Interviewer: The target is a HigA family addiction module antidote protein from Dyella telluris: MMLLSIHPQLRIDDDVPLRAPATVLQLDHMIPEALTVAQLARRSGIPAWHLHRLLTGQPLYAEEAFRLAAALHTSPLYWLMLQARHDLEKFRRESMPGGLGVHST

The starting nanobody, numbered sequentially, is: QVQLVESGGGLVQAGGSLRLSCAASGFISPLSYLAWYRQAPGKEREWVAAILIKNGITRYADSVKGRFTISRDNAKNTVYLQMNSLKPEDTAVYYCNVQVLVSKYGDEGYWGQGTQVTVSA

The predicted pose of the binder on its target:
Amino acid sequence: MMLLSIHPQLRIDDDVPLRAPATVLQLDHMIPEALTVAQLARRSGIPAWHLHRLLTGQPLYAEEAFRLAAALHTSPLYWLMLQARHDLEKFRRESMPGGLGVHST
Amino acid sequence: QVQLVESGGGLVQAGGSLRLSCAASGFISPLSYLAWYRQAPGKEREWVAAILIKNGITRYADSVKGRFTISRDNAKNTVYLQMNSLKPEDTAVYYCNVQVLVSKYGDEGYWGQGTQVTVSA
């Protein structure tokens, strides 16, 4: 018998603070390894200018997900799901003005 | 030129407290984050704590959670590490590291010289 679970950062759950892909990239991967943008660019093959855009909030897609996964020893799905969760919350916030505003960074 | 100055290290007995400071100056571009790392003799450098400048979010290594607090004073471009309930295994040289937000030729984080913290039993 196998127990199936979803990585906590990939769950869409209103009770868990939303973490943008850029925040996860910095706090959970780059900073713990003392990894600079220049070093990540060399390791991943993503140009440094593109990494800076990702870190300021530009969406990431499949190519970036594969390159980050290889460089940081994650799955590509990990990055895509972080982005999808972020996009869903952004849509809720922007499409439901006067809604609840129950989310924070 | 950019400059990082760490201070506040010293000798303290186990259970005691120290407050480290990192003063950053000379940076033209906004900082992305400031982080503290430490290196004990004969060991690899390890991350201790970080603060993202944009939103103030903090993170701590498991070994220091609940005992250390990182904070900042934006008016003085200074970040602090309050270290409480110190243990002998906290003995290390503590380094401040910053990363700038804007890249012209690639990003090469900046390191201070380090400050020694020694915790006696």

Designer: All structures and binding outcomes here are computed predictions, not laboratory measurements.

Interviewer: Does A50I leave binding intact?

Designer: No, predicted binding suffers badly. The binder's small A50 sits against target I31, and with isoleucine no reliable pose emerges, suggesting there is little spare room.

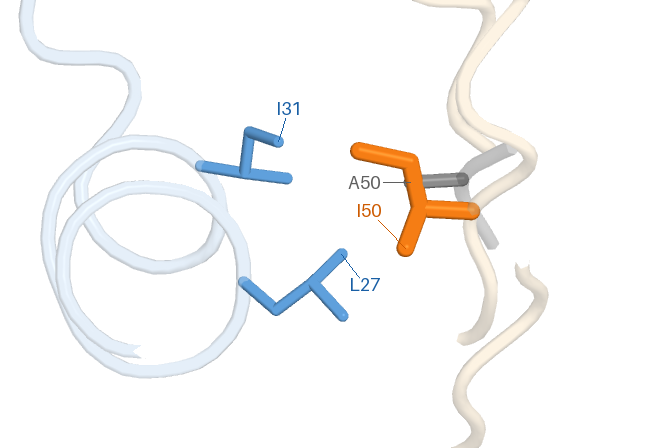
A50I near target L27 and I31, with the old side chain gray, the new orange and target residues blue. Only one of the repeated predictions is pictured each time, with dashes for its possible hydrogen bonds; the description keeps to bonds found in a majority of the models.

Interviewer: What does L52N+I57D do to binding?

Designer: It reduces predicted binding. Both original CDR2 residues rest on target L27, and L52 also meets target Q26. Neither polar replacement holds a contact, and binder S32 loses its hydrogen bond to Q26.

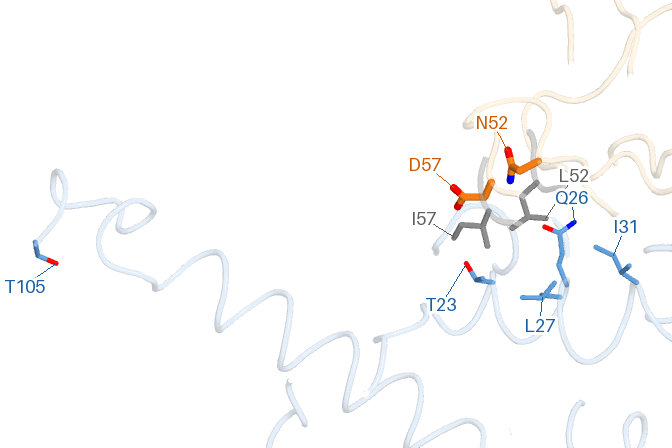
L52N+I57D with target T23, Q26, L27 and I31.

Interviewer: Would R59M+S103T outcompete the baseline?

Designer: No, it is expected to lose heavily, with no dependable pose. Methionine cannot keep R59's salt bridge to target D28, a possible cause, though S103, against target H52, changes too.

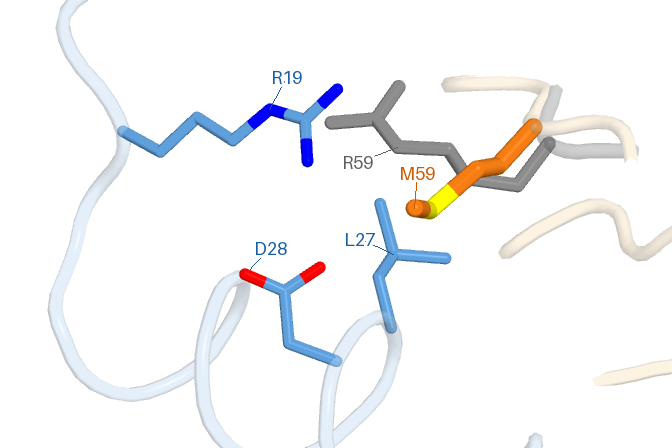
R59M beside target R19, L27 and D28.

Interviewer: Would G106V+E108Y make the binder better?

Designer: Probably not; predicted binding looks unchanged. Position 106 grazes target H52 instead of A48, and 108 loses a faint touch on target T36. These contacts seem marginal, and the baseline stays.

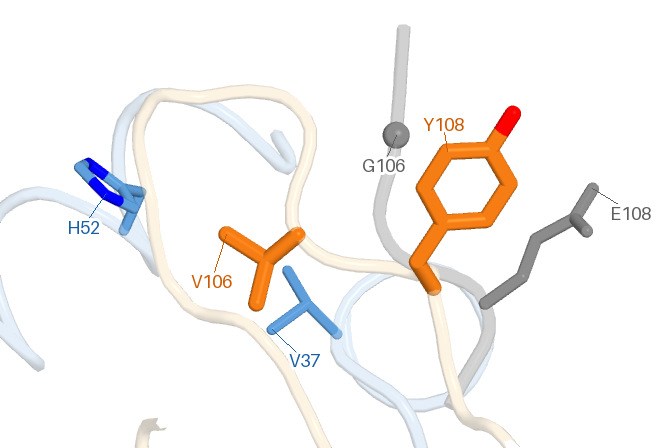
G106V+E108Y near target V37 and H52, with the old binder overlaid on the new pose.

Interviewer: Does L52I+S103N improve or worsen binding?

Designer: It worsens predicted binding. I52 still meets target Q26 and L27, while position 103 trades packing for a backbone hydrogen bond to target H52. Binder S32's bond to Q26 disappears, but neither change can be blamed alone.

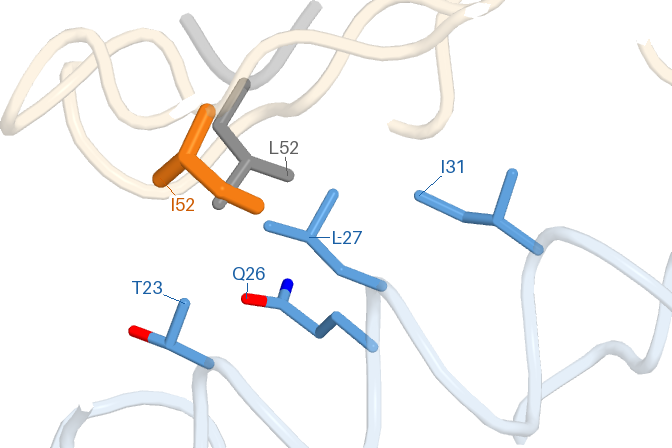
L52I among target T23, Q26, L27 and I31.

Interviewer: Does binding survive S103I?

Designer: Yes, essentially untouched in the prediction. Isoleucine keeps the contact with target H52 and adds V37, without evident benefit, so serine stays.

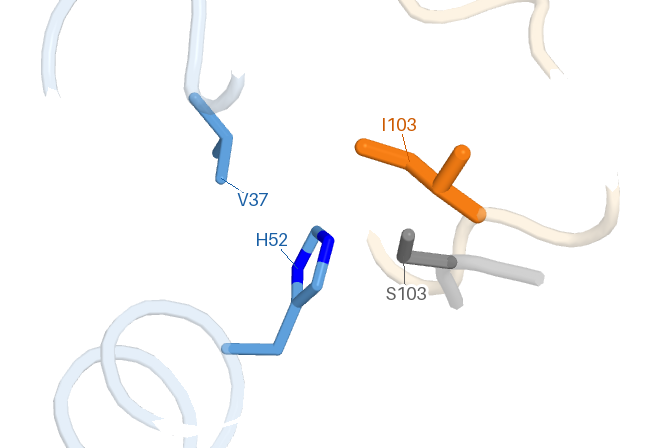
S103I with target V37 and H52.

Interviewer: What is the consequence of K54S+I57D?

Designer: Enhanced predicted binding, making this the baseline. Position 54 has no lasting contact either way, and D57 only brushes target R19, T23 and L27, where isoleucine packed against L27. The gain may be indirect: binder L52 and N55 engage target T23, and R59 packs against target D28, although binder W111 leaves target A34.

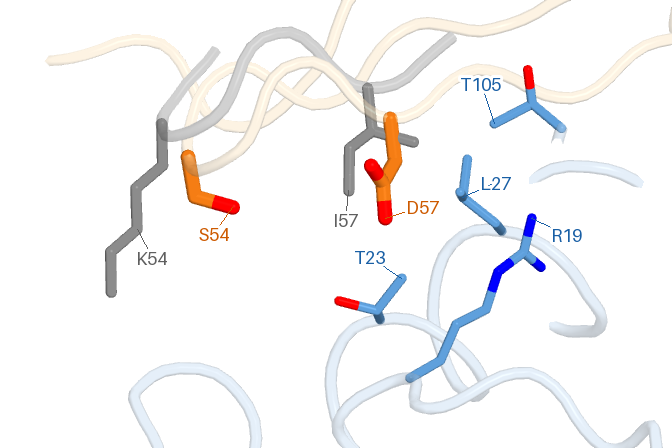
K54S+I57D with target R19, T23 and L27.

Interviewer: Would L101Y+S103D+K104Q+D107I beat the baseline?

Designer: No, it is predicted to lose by far. Y101 keeps target H52 but swaps T56 for L55, D103 and Q104 newly reach H52, and I107 retains target V37. The damage may lie elsewhere, as binder S32 and N55 lose their hydrogen bonds to target Q26 and T23.

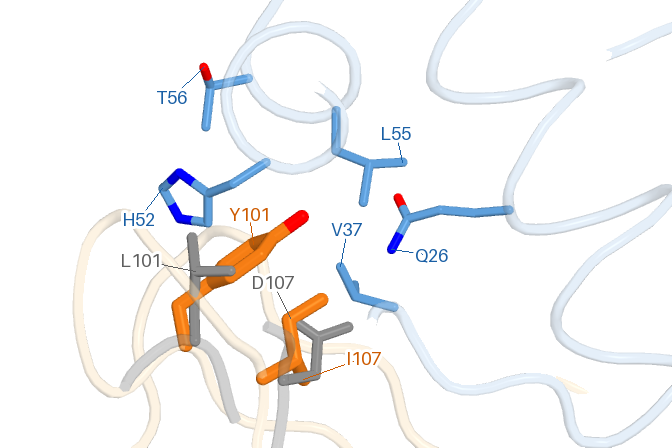
L101Y+D107I with target V37, H52, L55 and T56.

Interviewer: Would T58S+L101K be an improvement?

Designer: Probably not; modelled binding looks worse. S58 gains a backbone hydrogen bond to target R19, but lysine gives up leucine's packing on target H52 and T56, and binder N55's bond goes. Those losses may outweigh the gain.

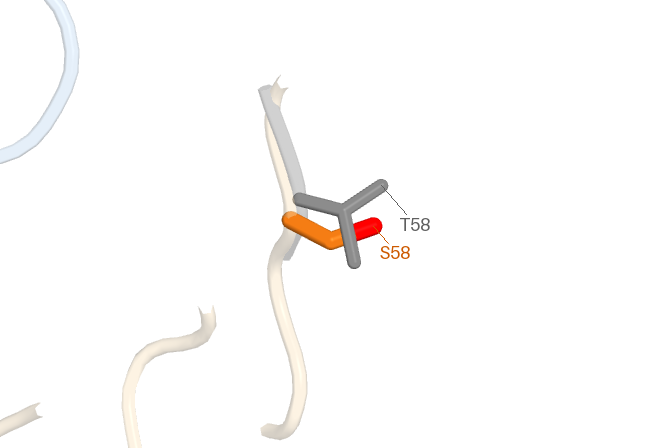
T58S, with no target residue close enough to draw.

Interviewer: Does L52R+D57G+T58S+R59Y help or hurt?

Designer: It hurts predicted binding, and the pose shifts. R52 merely grazes target T23, positions 57 and 58 lose their light contacts, and Y59 keeps target L27 but forfeits the D28 salt bridge. Binder S32 and N55 also lose their bonds.

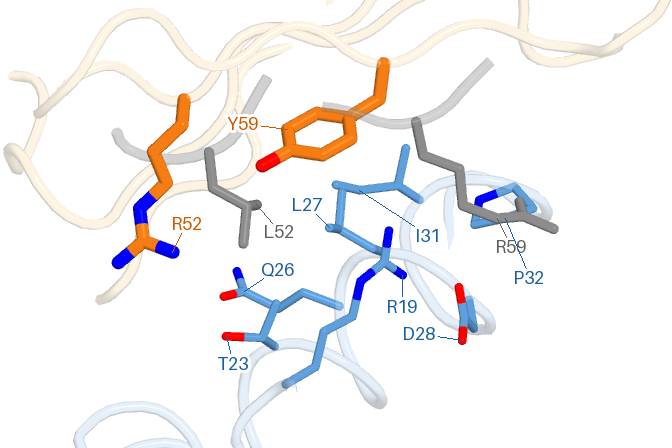
L52R+R59Y with target T23, Q26, L27 and D28.

Interviewer: Does L52S+S103Y preserve binding?

Designer: No, it impairs predicted binding. Position 103 makes no stable contact before or after, while serine loses leucine's hold on target T23, Q26 and L27. The binder's S32 and N55 bonds vanish too. This patch seems to want a hydrophobic partner.

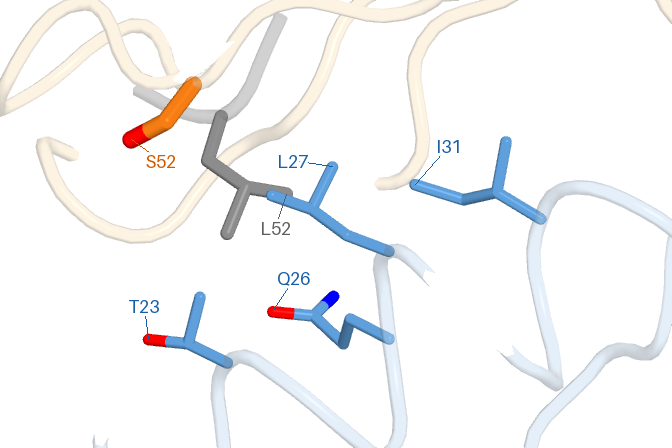
L52S among target T23, Q26, L27 and I31.

Interviewer: How would you summarise L52I alone?

Designer: Enhanced binding is predicted, and it joins the baseline. Isoleucine keeps target Q26 and L27 and drops T23, so the contacts don't explain the gain. Its earlier loss may reflect the accompanying S103N or the different baseline.

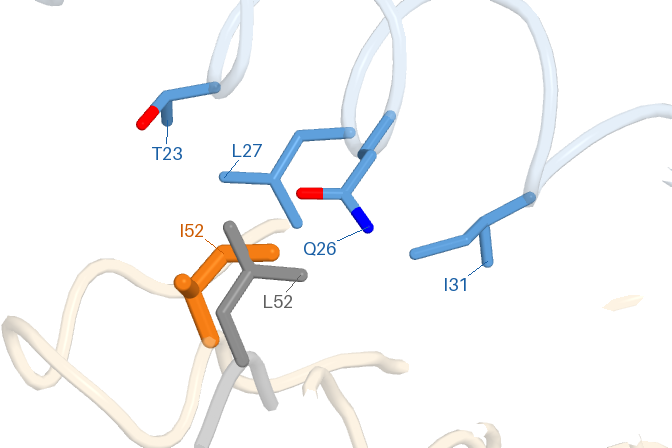
L52I beside target T23, Q26, L27 and I31.

Interviewer: Would Q99G+G106Y outcompete that baseline?

Designer: Yes, it is predicted to, and both changes carry forward. Position 99 holds no contact either way, while tyrosine lies against target A48 and H52, where glycine had no hold. The ring may help, but its effect isn't isolated.

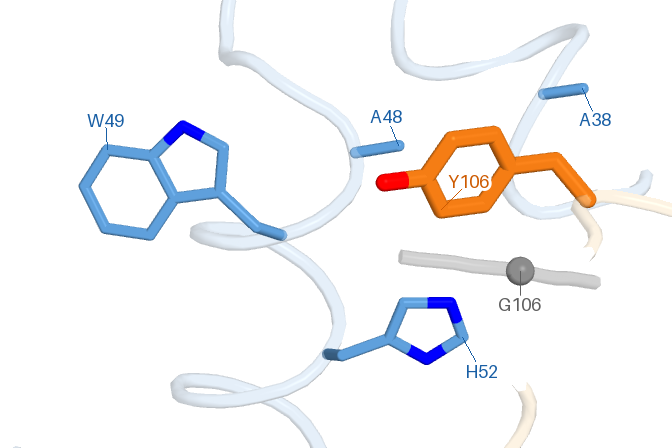
G106Y with target A38, A48, W49 and H52.

Interviewer: Would Y33I make a better binder?

Designer: Probably not; the prediction is far worse, with no trustworthy pose. Y33 in CDR1 rests on target I31. Isoleucine is hydrophobic too, so the ring's shape or reach probably matters.

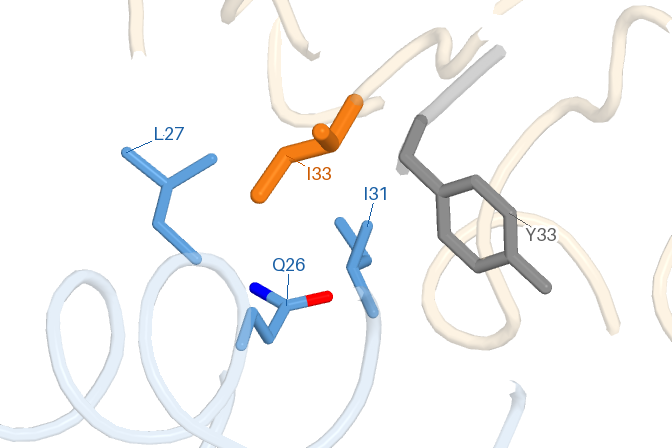
Y33I near target Q26, L27 and I31.

Interviewer: Does L34V+R59N+Y106S+G109N improve or worsen binding?

Designer: It improves predicted binding and becomes the baseline. N59 keeps arginine's contacts with target L27 and replaces the D28 salt bridge with a hydrogen bond. V34 holds no contact, N109 skims target T36, and S106 sheds the tyrosine's packing, so that ring is dispensable here. Removing positive charge near target R19 might help, but no single change earns the credit.

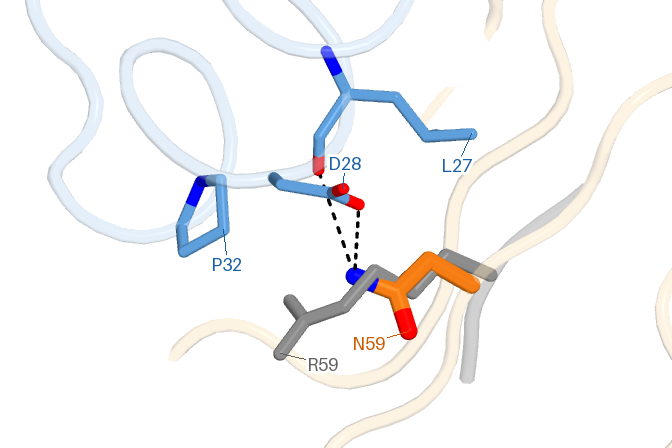
R59N with target L27, D28 and P32.

Interviewer: Does Y33E+D57E+T58I+S106T leave binding intact?

Designer: No, predicted binding is severely impaired, and no convincing pose remains. In the baseline, D57 forms a salt bridge with target R19, T58's backbone bonds to it, and S106 brushes target H52. Replacing Y33 with a charge beside the target's nonpolar I31 is a likely culprit, given Y33I.

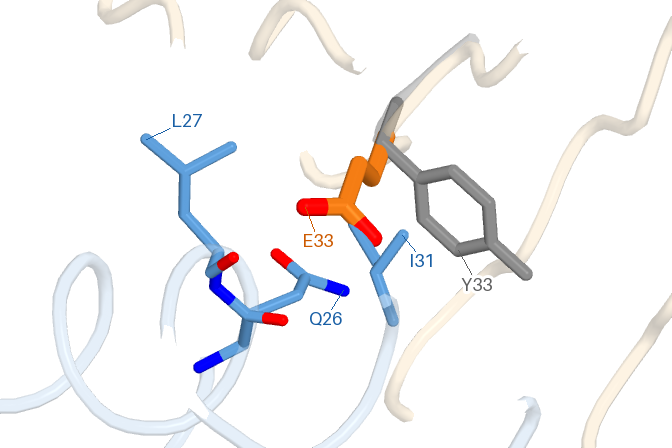
Y33E near target Q26, L27 and I31, with the variant overlaid on the earlier design's pose.

Interviewer: What is the effect of I52M+T58F?

Designer: Reduced predicted binding. M52 still packs against target Q26 and L27, and F58 keeps the backbone bond to target R19, so the contacts leave this unexplained.

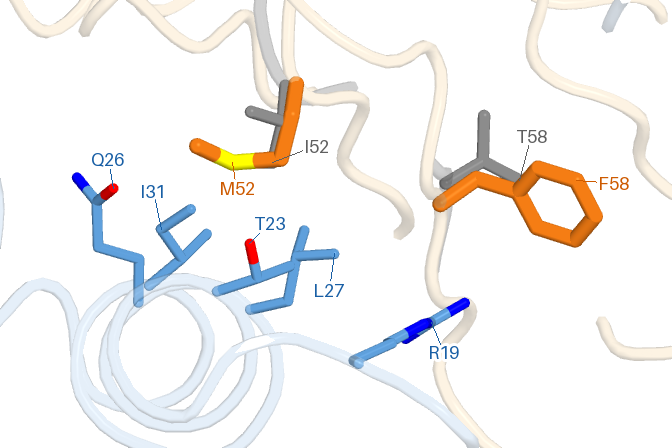
I52M+T58F with target R19, T23, Q26 and L27.

Interviewer: Would N59R+G99N+S103N+K104R outcompete the baseline?

Designer: Plausibly not; they are evenly matched in the prediction, so the baseline stays. R59 restores the salt bridge to target D28, and N99 grazes target Q26, but positions 103 and 104 lose backbone hydrogen bonds to target H52 and W49. Gains and losses may cancel.

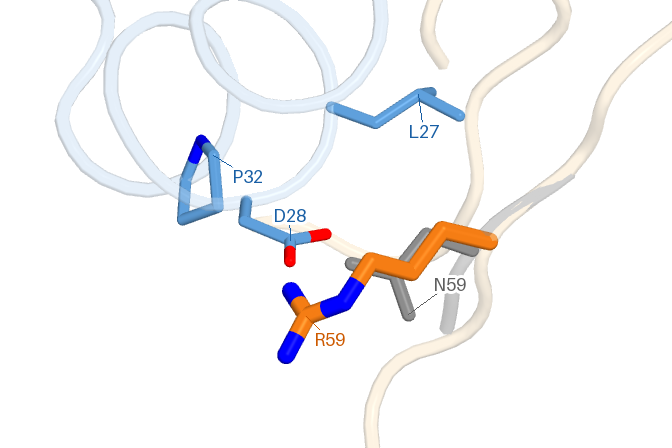
N59R beside target L27, D28 and P32.

Interviewer: Which design is best overall?

Designer: The one carrying L34V+L52I+K54S+I57D+R59N+Q99G+G106S+G109N, predicted to bind far better than the start, with a confidently modelled interface: QVQLVESGGGLVQAGGSLRLSCAASGFISPLSYVAWYRQAPGKEREWVAAIIISNGDTNYADSVKGRFTISRDNAKNTVYLQMNSLKPEDTAVYYCNVGVLVSKYSDENYWGQGTQVTVSA

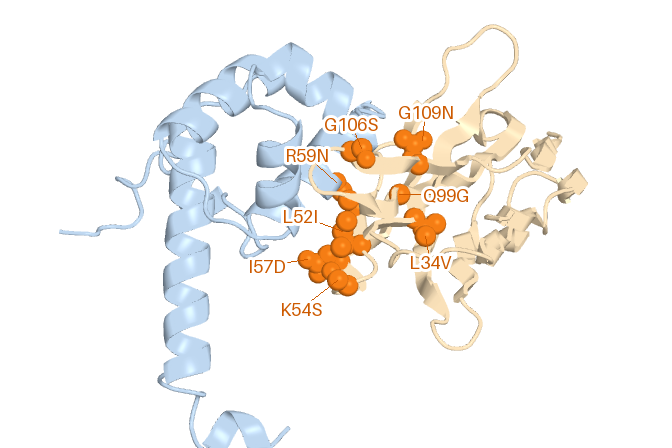
The whole final complex, with the target pale blue, the binder pale orange and side chains that differ from the start as orange spheres.

Interviewer: What does this target want from a binder?

Designer: The predictions favor a snug enclosure for target I31, with aromatic Y33 and small A50 alongside the binder's unvaried framework residues Y37 and W47. Against target Q26 and L27, they favor a branched hydrophobic residue at binder position 52, preferably isoleucine.

Around that core they favor polar partners: binder S32 for target Q26, N55 for T23, D57 for R19, and asparagine or arginine at 59 for D28. In CDR3, L101 covers target H52, the backbone at 103 and 104 bonds to target H52 and W49, and D107 meets target V37.

They argue against bulk at binder position 50, losing the ring at 33, and polar or charged residues at 52. Replacing L101 or disturbing the S32 and N55 hydrogen bonds also looks risky, though that evidence, like the polar substitutions at 52, comes from combined changes.